# Changing a minibinder residue by residue

The target is an acidic leucine-rich nuclear phosphoprotein 32 family member.

Target sequence: MEMKKRISLELRNRSPAEVRELVVDSCRSADGEVEGVTEEFSALEVLSMVNVGLGSLAKLPALPKLRKLEVSDNSISGGLDALAEKCPNLSYLNLSGNHIKELSSLQPLVEDDDAPAQGEKRKRDADDEGDDDDDE

Starting binder: SEIERKIEELLEFIRENFPELYDKYKRLVERYRGNEEFQEQVRRFVEQYERGENPLVLHAQMLIIFNYARRNQ

All structures and binding outcomes here are computed predictions, not lab measurements.

## Candidate 1: Asn54 to Ser

The starting binder is our first template, the design to beat, and its loop residue Asn54 grazes the target's Asn98 and Ile100. With Ser in place, the binder is predicted to underperform the template. It has no reliable placement on the target, so contacts cannot tell us why.

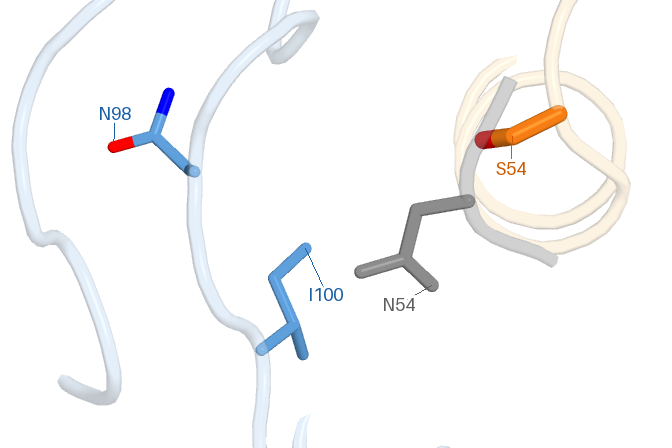
Asn54 to Ser, with the old side chain gray, the new one orange, and target residues Asn98 and Ile100 blue. In every panel, a dashed line is a polar contact in that particular model; the discussion ignores those that don't recur across predictions.

## Candidate 2: Asn35 to Asp and Arg44 to His

Asn35, in a binder loop, has no lasting target contact, while Arg44 in helix 3 rests against the target's Tyr92. Engineered into the template, the pair loosens predicted binding. No clear binding arrangement emerges. His may be too short to replace Arg, but either change could be responsible.

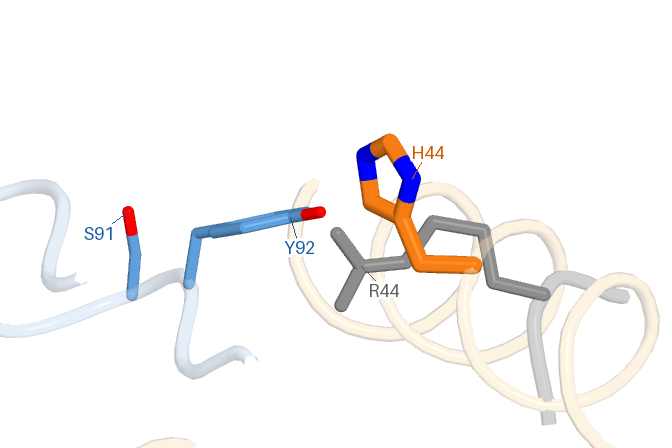
Arg44 to His, with target residues Ser91 and Tyr92.

## Candidate 3: Ile64 to Ser

Ile64, in binder helix 4, nestles against the target's Leu83, Leu90, Ser91 and Leu93. The Ser variant is expected to bind less strongly than the template. Its placement is uncertain, but Ser probably offers these leucines too little nonpolar surface.

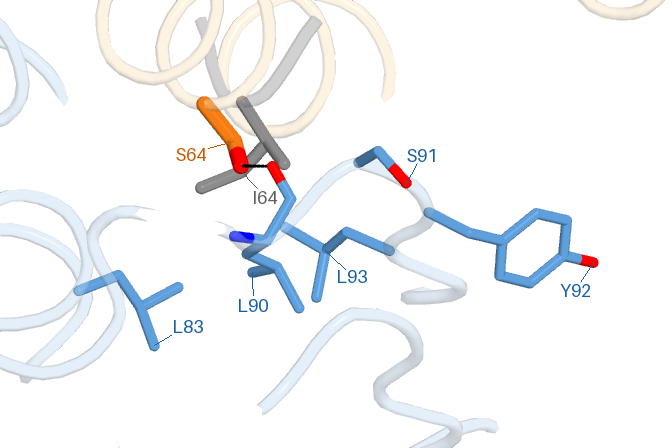
Ile64 to Ser, with target residues Leu83, Leu90, Ser91 and Leu93.

## Candidate 4: Tyr68 to Ala

One turn along helix 4, Tyr68 lies against the target's Asn89 and Ser91. Checked in silico, Ala looks like a downgrade. No dependable complex emerges, perhaps because a methyl group cannot cover the surface that the ring does.

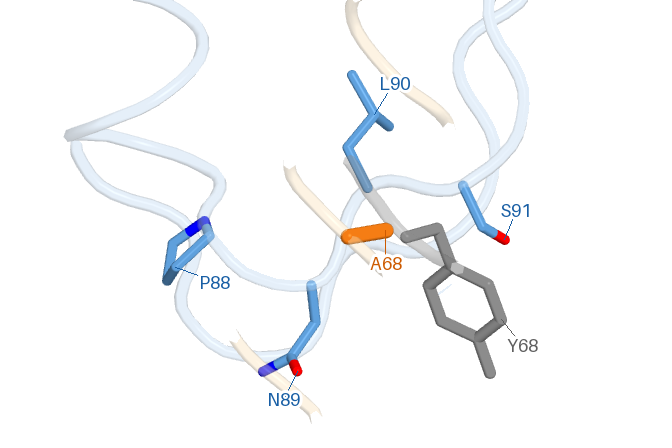
Tyr68 to Ala, with target residues Pro88 through Ser91.

## Candidate 5: Leu56 to Tyr

Leu56, early in helix 4, contacts the target's Ile100, Lys101, Glu102 and Leu103. The modelled complex with Tyr holds about as tightly as the template's, and Leu stays. Tyr keeps those partners and adds the target's Leu106, suggesting room for a ring but little benefit from one.

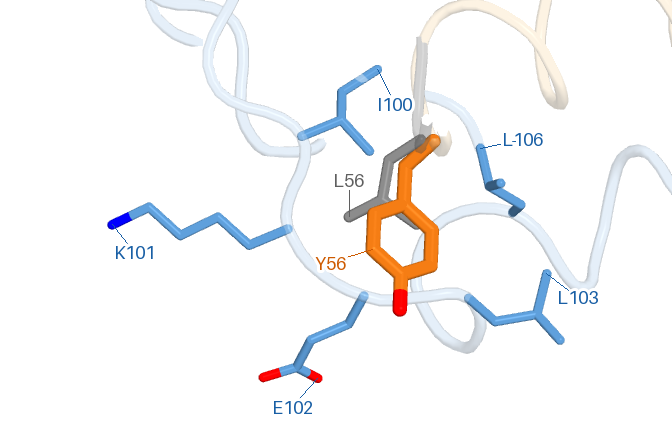
Leu56 to Tyr, with target residues Ile100 through Leu103 and Leu106.

## Candidate 6: Glu53 to Ser

The binder's loop residue Glu53 touches and hydrogen bonds to the target's Ser96. With Ser at position 53, the binder falls short of the template in the prediction. Its placement is unresolved, though the shorter side chain plausibly cannot reach across to make that bond.

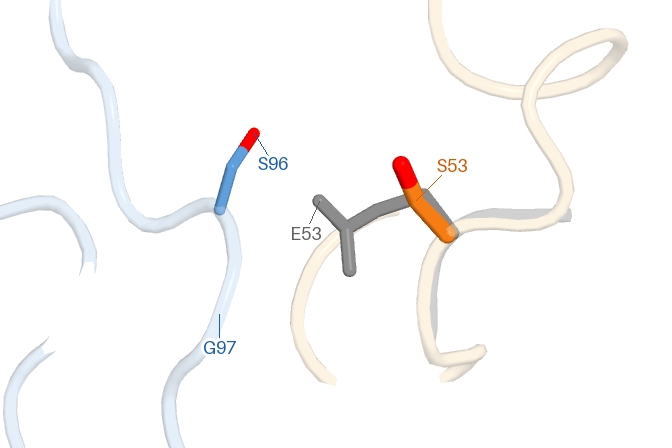
Glu53 to Ser, overlaid on the template's pose, with target residues Ser96 and Gly97.

## Candidate 7: Gln41 to Met

Gln41, in helix 3, hydrogen bonds to the backbone of the target's Ser91. Built into the template, Met weakens computed binding. There is no trustworthy complex to inspect, but Met has similar reach and no amide, so the missing hydrogen bond is a likely cause.

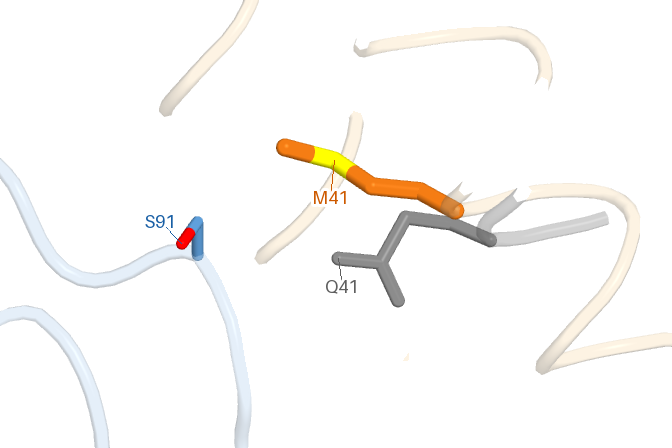
Gln41 to Met, with target residue Ser91.

## Candidate 8: Leu21 to Ala

Leu21, in helix 2, only brushes the target's Leu103. In the model, the Ala variant seems to bind less strongly than the template. It finds no definite position on the target. Leu may help hold the binder's own helices together.

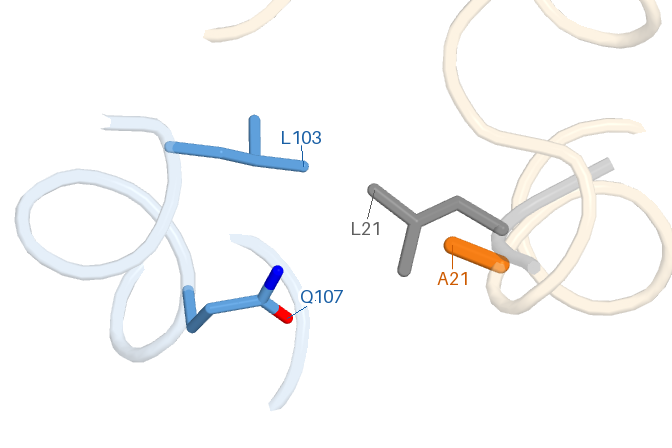
Leu21 to Ala, overlaid on the template's pose, with target residues Leu103 and Gln107.

## Candidate 9: Val57 to Phe and Arg70 to Leu

In helix 4, Val57 sits against the target's Leu95 and Ile100, and Arg70 forms a salt bridge with the target's Asp113. Computationally, the pair looks like a step down. The binding geometry is uncertain. Phe may crowd its neighbours and Leu cannot make a salt bridge, but their effects cannot be separated.

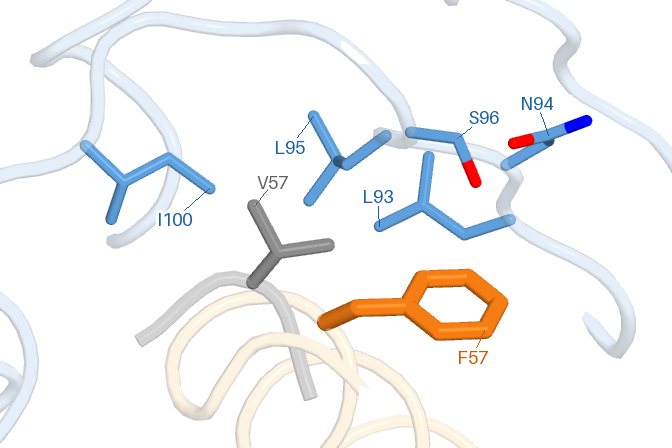
Val57 to Phe, with target residues Leu93 through Ser96 and Ile100.

## Candidate 10: Ile14 to Tyr

Ile14, in helix 1, makes no consistent contact with the target. The complex with the Tyr variant is predicted to be far tighter, and this candidate becomes the template.

Tyr14 makes no consistent contact either, and the binder's His59 loses touch with the target's Leu103. The contacts do not explain the gain, though the ring might steady the binder's fold.

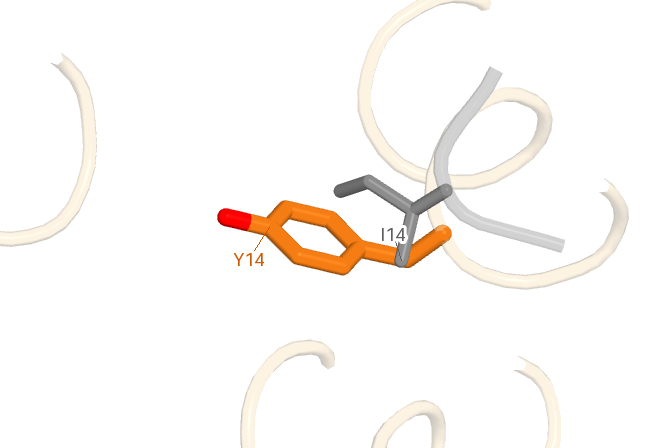
Ile14 to Tyr, with no target residue close enough to draw.

## Candidate 11: Leu56 to Arg

Leu56 still covers the target's stretch from Ile100 through Leu103. With Arg in place, the binder is predicted to underperform the new template. Arg drops the contact with the target's Glu102. Elsewhere, binder His59 loses target Leu106, while binder Gln61 gains packing against target Leu95. A charged tip probably suits this partly greasy patch less well than Leu or Tyr does.

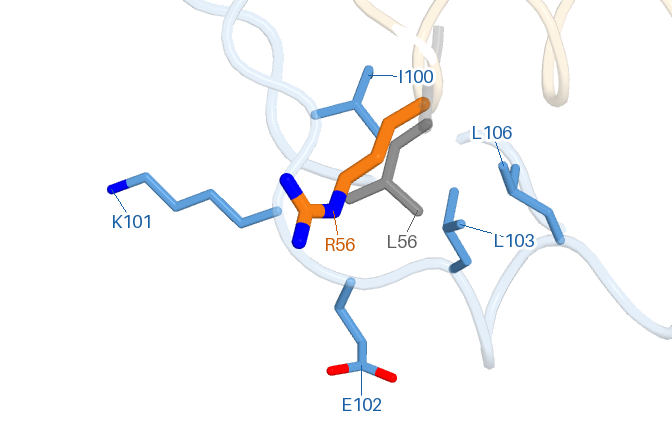
Leu56 to Arg, with target residues Ile100 through Leu103 and Leu106.

## Candidate 12: Leu28 to Tyr and Ile64 to Trp

Leu28, in helix 2, skims the target's Asp112, while Ile64 meets the target's leucine cluster. Introduced together, the changes loosen predicted binding sharply.

Tyr28 grazes the target's Glu111 and Asp113. Trp64 keeps Ile's partners, adds the target's Ala84 and Leu109, and hydrogen bonds to its Leu90 backbone. More contacts need not mean a better fit: Trp may be too bulky, although Tyr28 could also be at fault.

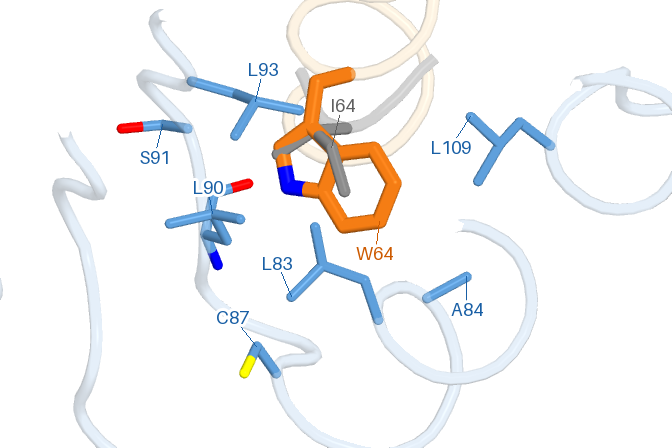
Ile64 to Trp, with target residues including Leu83, Ala84, Leu90, Leu93 and Leu109.

## Candidate 13: Ile64 to Thr and Ile65 to Leu

Ile64 faces the same leucines, and its neighbour Ile65 lightly touches the target's Ser91. This variant is expected to bind more strongly than the template, so both changes carry forward.

Thr64 keeps the target's Leu90, Ser91 and Leu93 but gives up Leu83. Binder Gln41 now leans on target Tyr92, binder Arg44 hydrogen bonds to that tyrosine, and binder Glu53 bonds to the backbone of target Gly97. Unlike Ser, Thr retains Ile's branching and a methyl group, which may preserve packing while letting helix 3 settle. Neither change can take the credit alone.

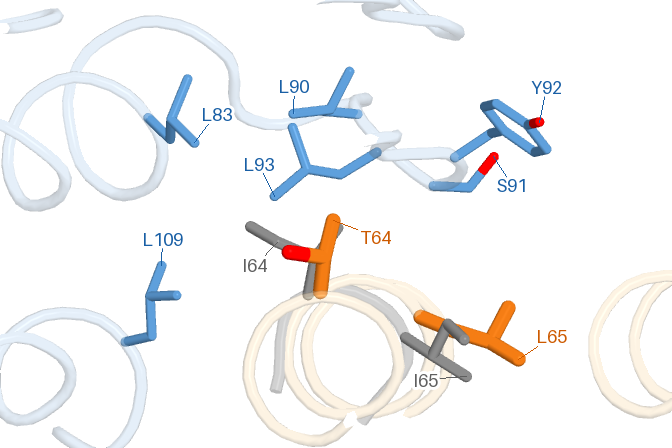
Ile64 to Thr and Ile65 to Leu, with target residues including Leu83 and Leu90 through Leu93.

## Candidate 14: Gln41 to Asp

Gln41 now engages both the target's Ser91 backbone and its Tyr92. Checked in silico, Asp looks like a major downgrade.

Asp holds neither contact, and the binder shifts. Its Arg44 loses the hydrogen bond to target Tyr92, while its Lys24 and Tyr25 meet target Leu109. Together with the Met result, this suggests that the site needs a hydrogen bond donor with enough reach.

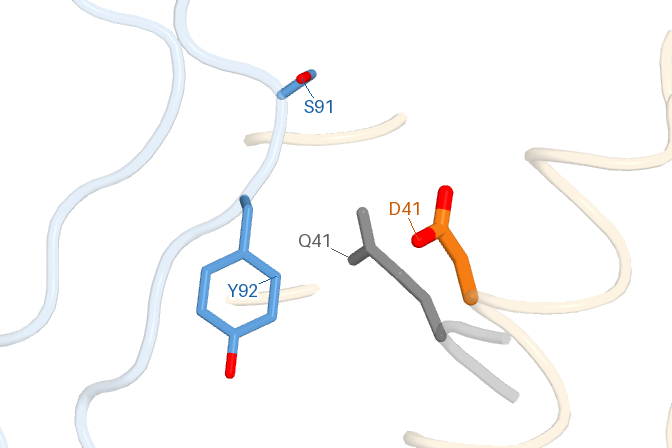
Gln41 to Asp, with target residues Ser91 and Tyr92.

## Candidate 15: Ala69 to Leu

Ala69 sits in helix 4 without a regular partner on the target. The modelled complex with Leu is tighter, making this candidate the template. Leu69 has no regular partner either, so contacts offer no explanation. Better packing within the binder is one possibility.

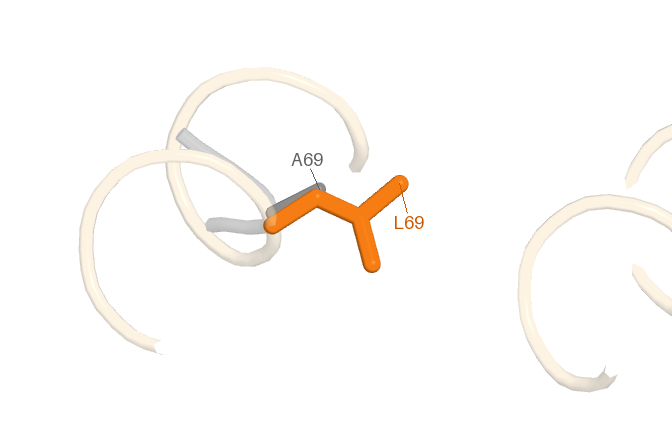
Ala69 to Leu, with no target residue near enough to show.

## Candidate 16: Arg44 to Tyr and His59 to Gln

Arg44 rests on the target's Tyr92 and hydrogen bonds to both it and the neighbouring Leu93 backbone. His59, in helix 4, touches the target's Leu106. With both changes in place, the binder roughly matches the template in the prediction, and neither is kept.

Tyr44 contacts and hydrogen bonds to the target's Tyr92 and Asn94, while Gln59 retains the Leu106 contact. Binder Gln48 also bonds to Asn94, but binder Thr64 loses target Ser91. Gains and losses may simply cancel.

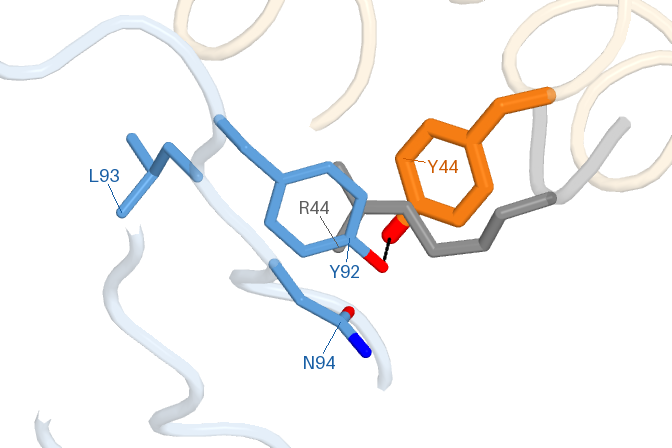
Arg44 to Tyr, with target residues Tyr92, Leu93 and Asn94.

## Candidate 17: Gln41 to Asn and Leu56 to Asn

Gln41 holds the target's Ser91 and Tyr92, while Leu56 spans the target's Ile100 through Leu103, plus Leu106. Engineered into the template, the pair greatly weakens computed binding.

Asn41 hardly reaches either partner. Asn56 hydrogen bonds to the target backbone at Ile100 and Lys101 but loses both leucines, and binder Arg44 loses its bond to target Tyr92. Shorter reach at 41 and lost hydrophobic packing at 56 could each contribute.

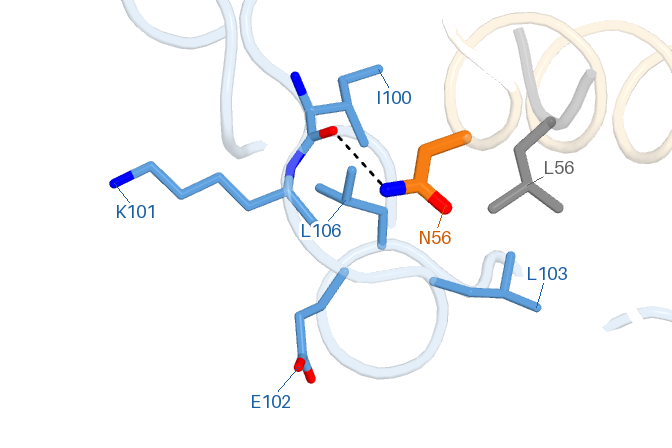
Leu56 to Asn, with target residues Ile100 through Leu103 and Leu106.

## Candidate 18: Gln48 to Gly

In this template, Gln48 of helix 3 makes only glancing contact with the target's Asn94 and Ser96. In the model, the Gly variant seems to bind less strongly. Those contacts fade, although binder Arg27 gains a salt bridge to target Asp113 and binder Arg70 bonds to the backbone of target Asp112. Glycine's flexibility may destabilize the helix.

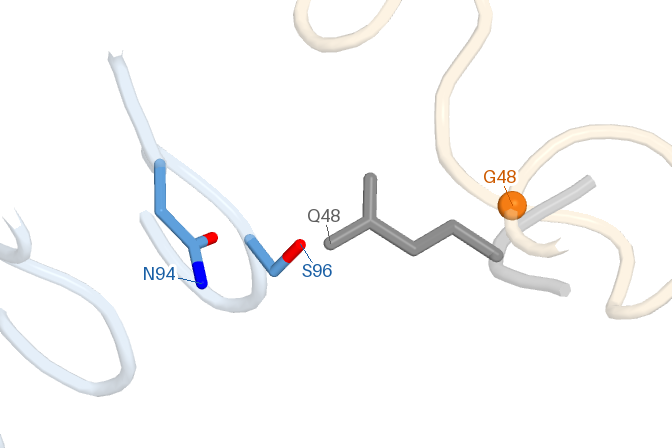
Gln48 to Gly, with target residues Asn94 and Ser96.

## Candidate 19: Tyr68 to Phe

Tyr68 lies across the target's Asn89, Leu90 and Ser91. Computationally, Phe looks like a wash, so Tyr stays. Phe keeps the same contacts. Alongside the Ala result, this suggests that the ring matters and the hydroxyl is dispensable.

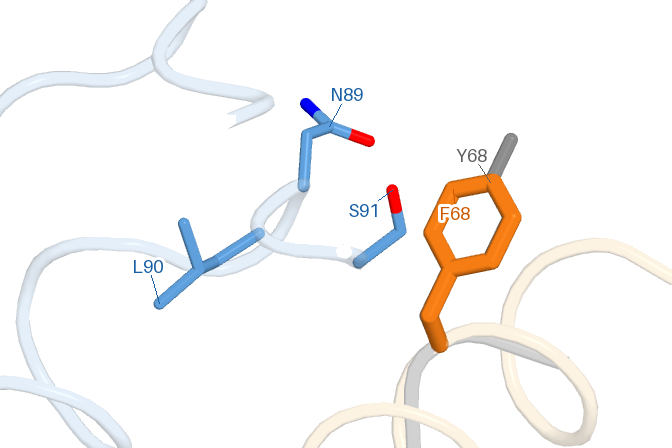
Tyr68 to Phe, with target residues Asn89, Leu90 and Ser91.

## The final design

Candidate 15 is the best overall, carrying Ile14 to Tyr, Ile64 to Thr, Ile65 to Leu and Ala69 to Leu. Its predicted binding is far better than the starting binder's, and its interface is modelled with confidence.

Final binder: SEIERKIEELLEFYRENFPELYDKYKRLVERYRGNEEFQEQVRRFVEQYERGENPLVLHAQMLTLFNYLRRNQ

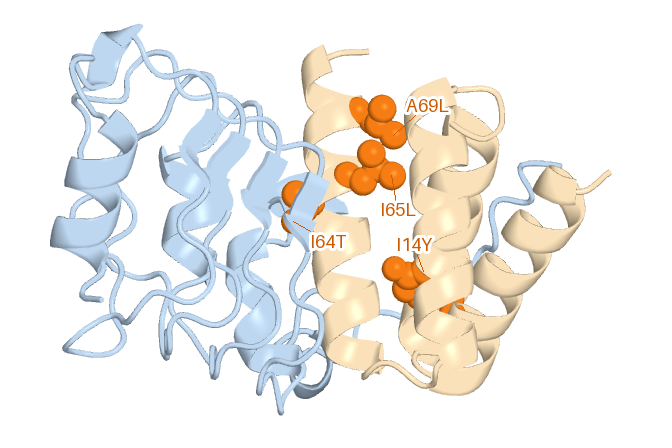
The final complex, with the target pale blue, the binder pale orange and the changed side chains as orange spheres.

## What this target wants from a binder

The predictions favor a helix 4 that lays nonpolar side chains, including Leu56, Val57, Ala60 and Leu63, against the target's Leu95, Ile100, Leu103, Leu106 and Leu109. Binder position 56 suits Leu or Tyr, position 68 an aromatic ring, and position 64 a compact branched residue, with Thr faring best alongside Leu65.

Around this patch, they favor long polar side chains on the binder: Gln41 for the target's Ser91 backbone, Glu53 for its Ser96, and probably Arg70 for its acidic Glu111, Asp113 and Asp114. Arg44 serves the target's Tyr92, as does Tyr44 when paired with Gln59. Away from the interface, the binder's Tyr14 and Leu69 help, possibly by supporting the fold.

The predictions discourage losing the amide at binder position 41, putting Arg at 56 or Ser at 64, and trimming Leu21, Gln48, Glu53, Asn54 or Tyr68 to small residues. Phe57, Trp64 and Asn at 41 or 56 are also suspect, though each appears only alongside another change.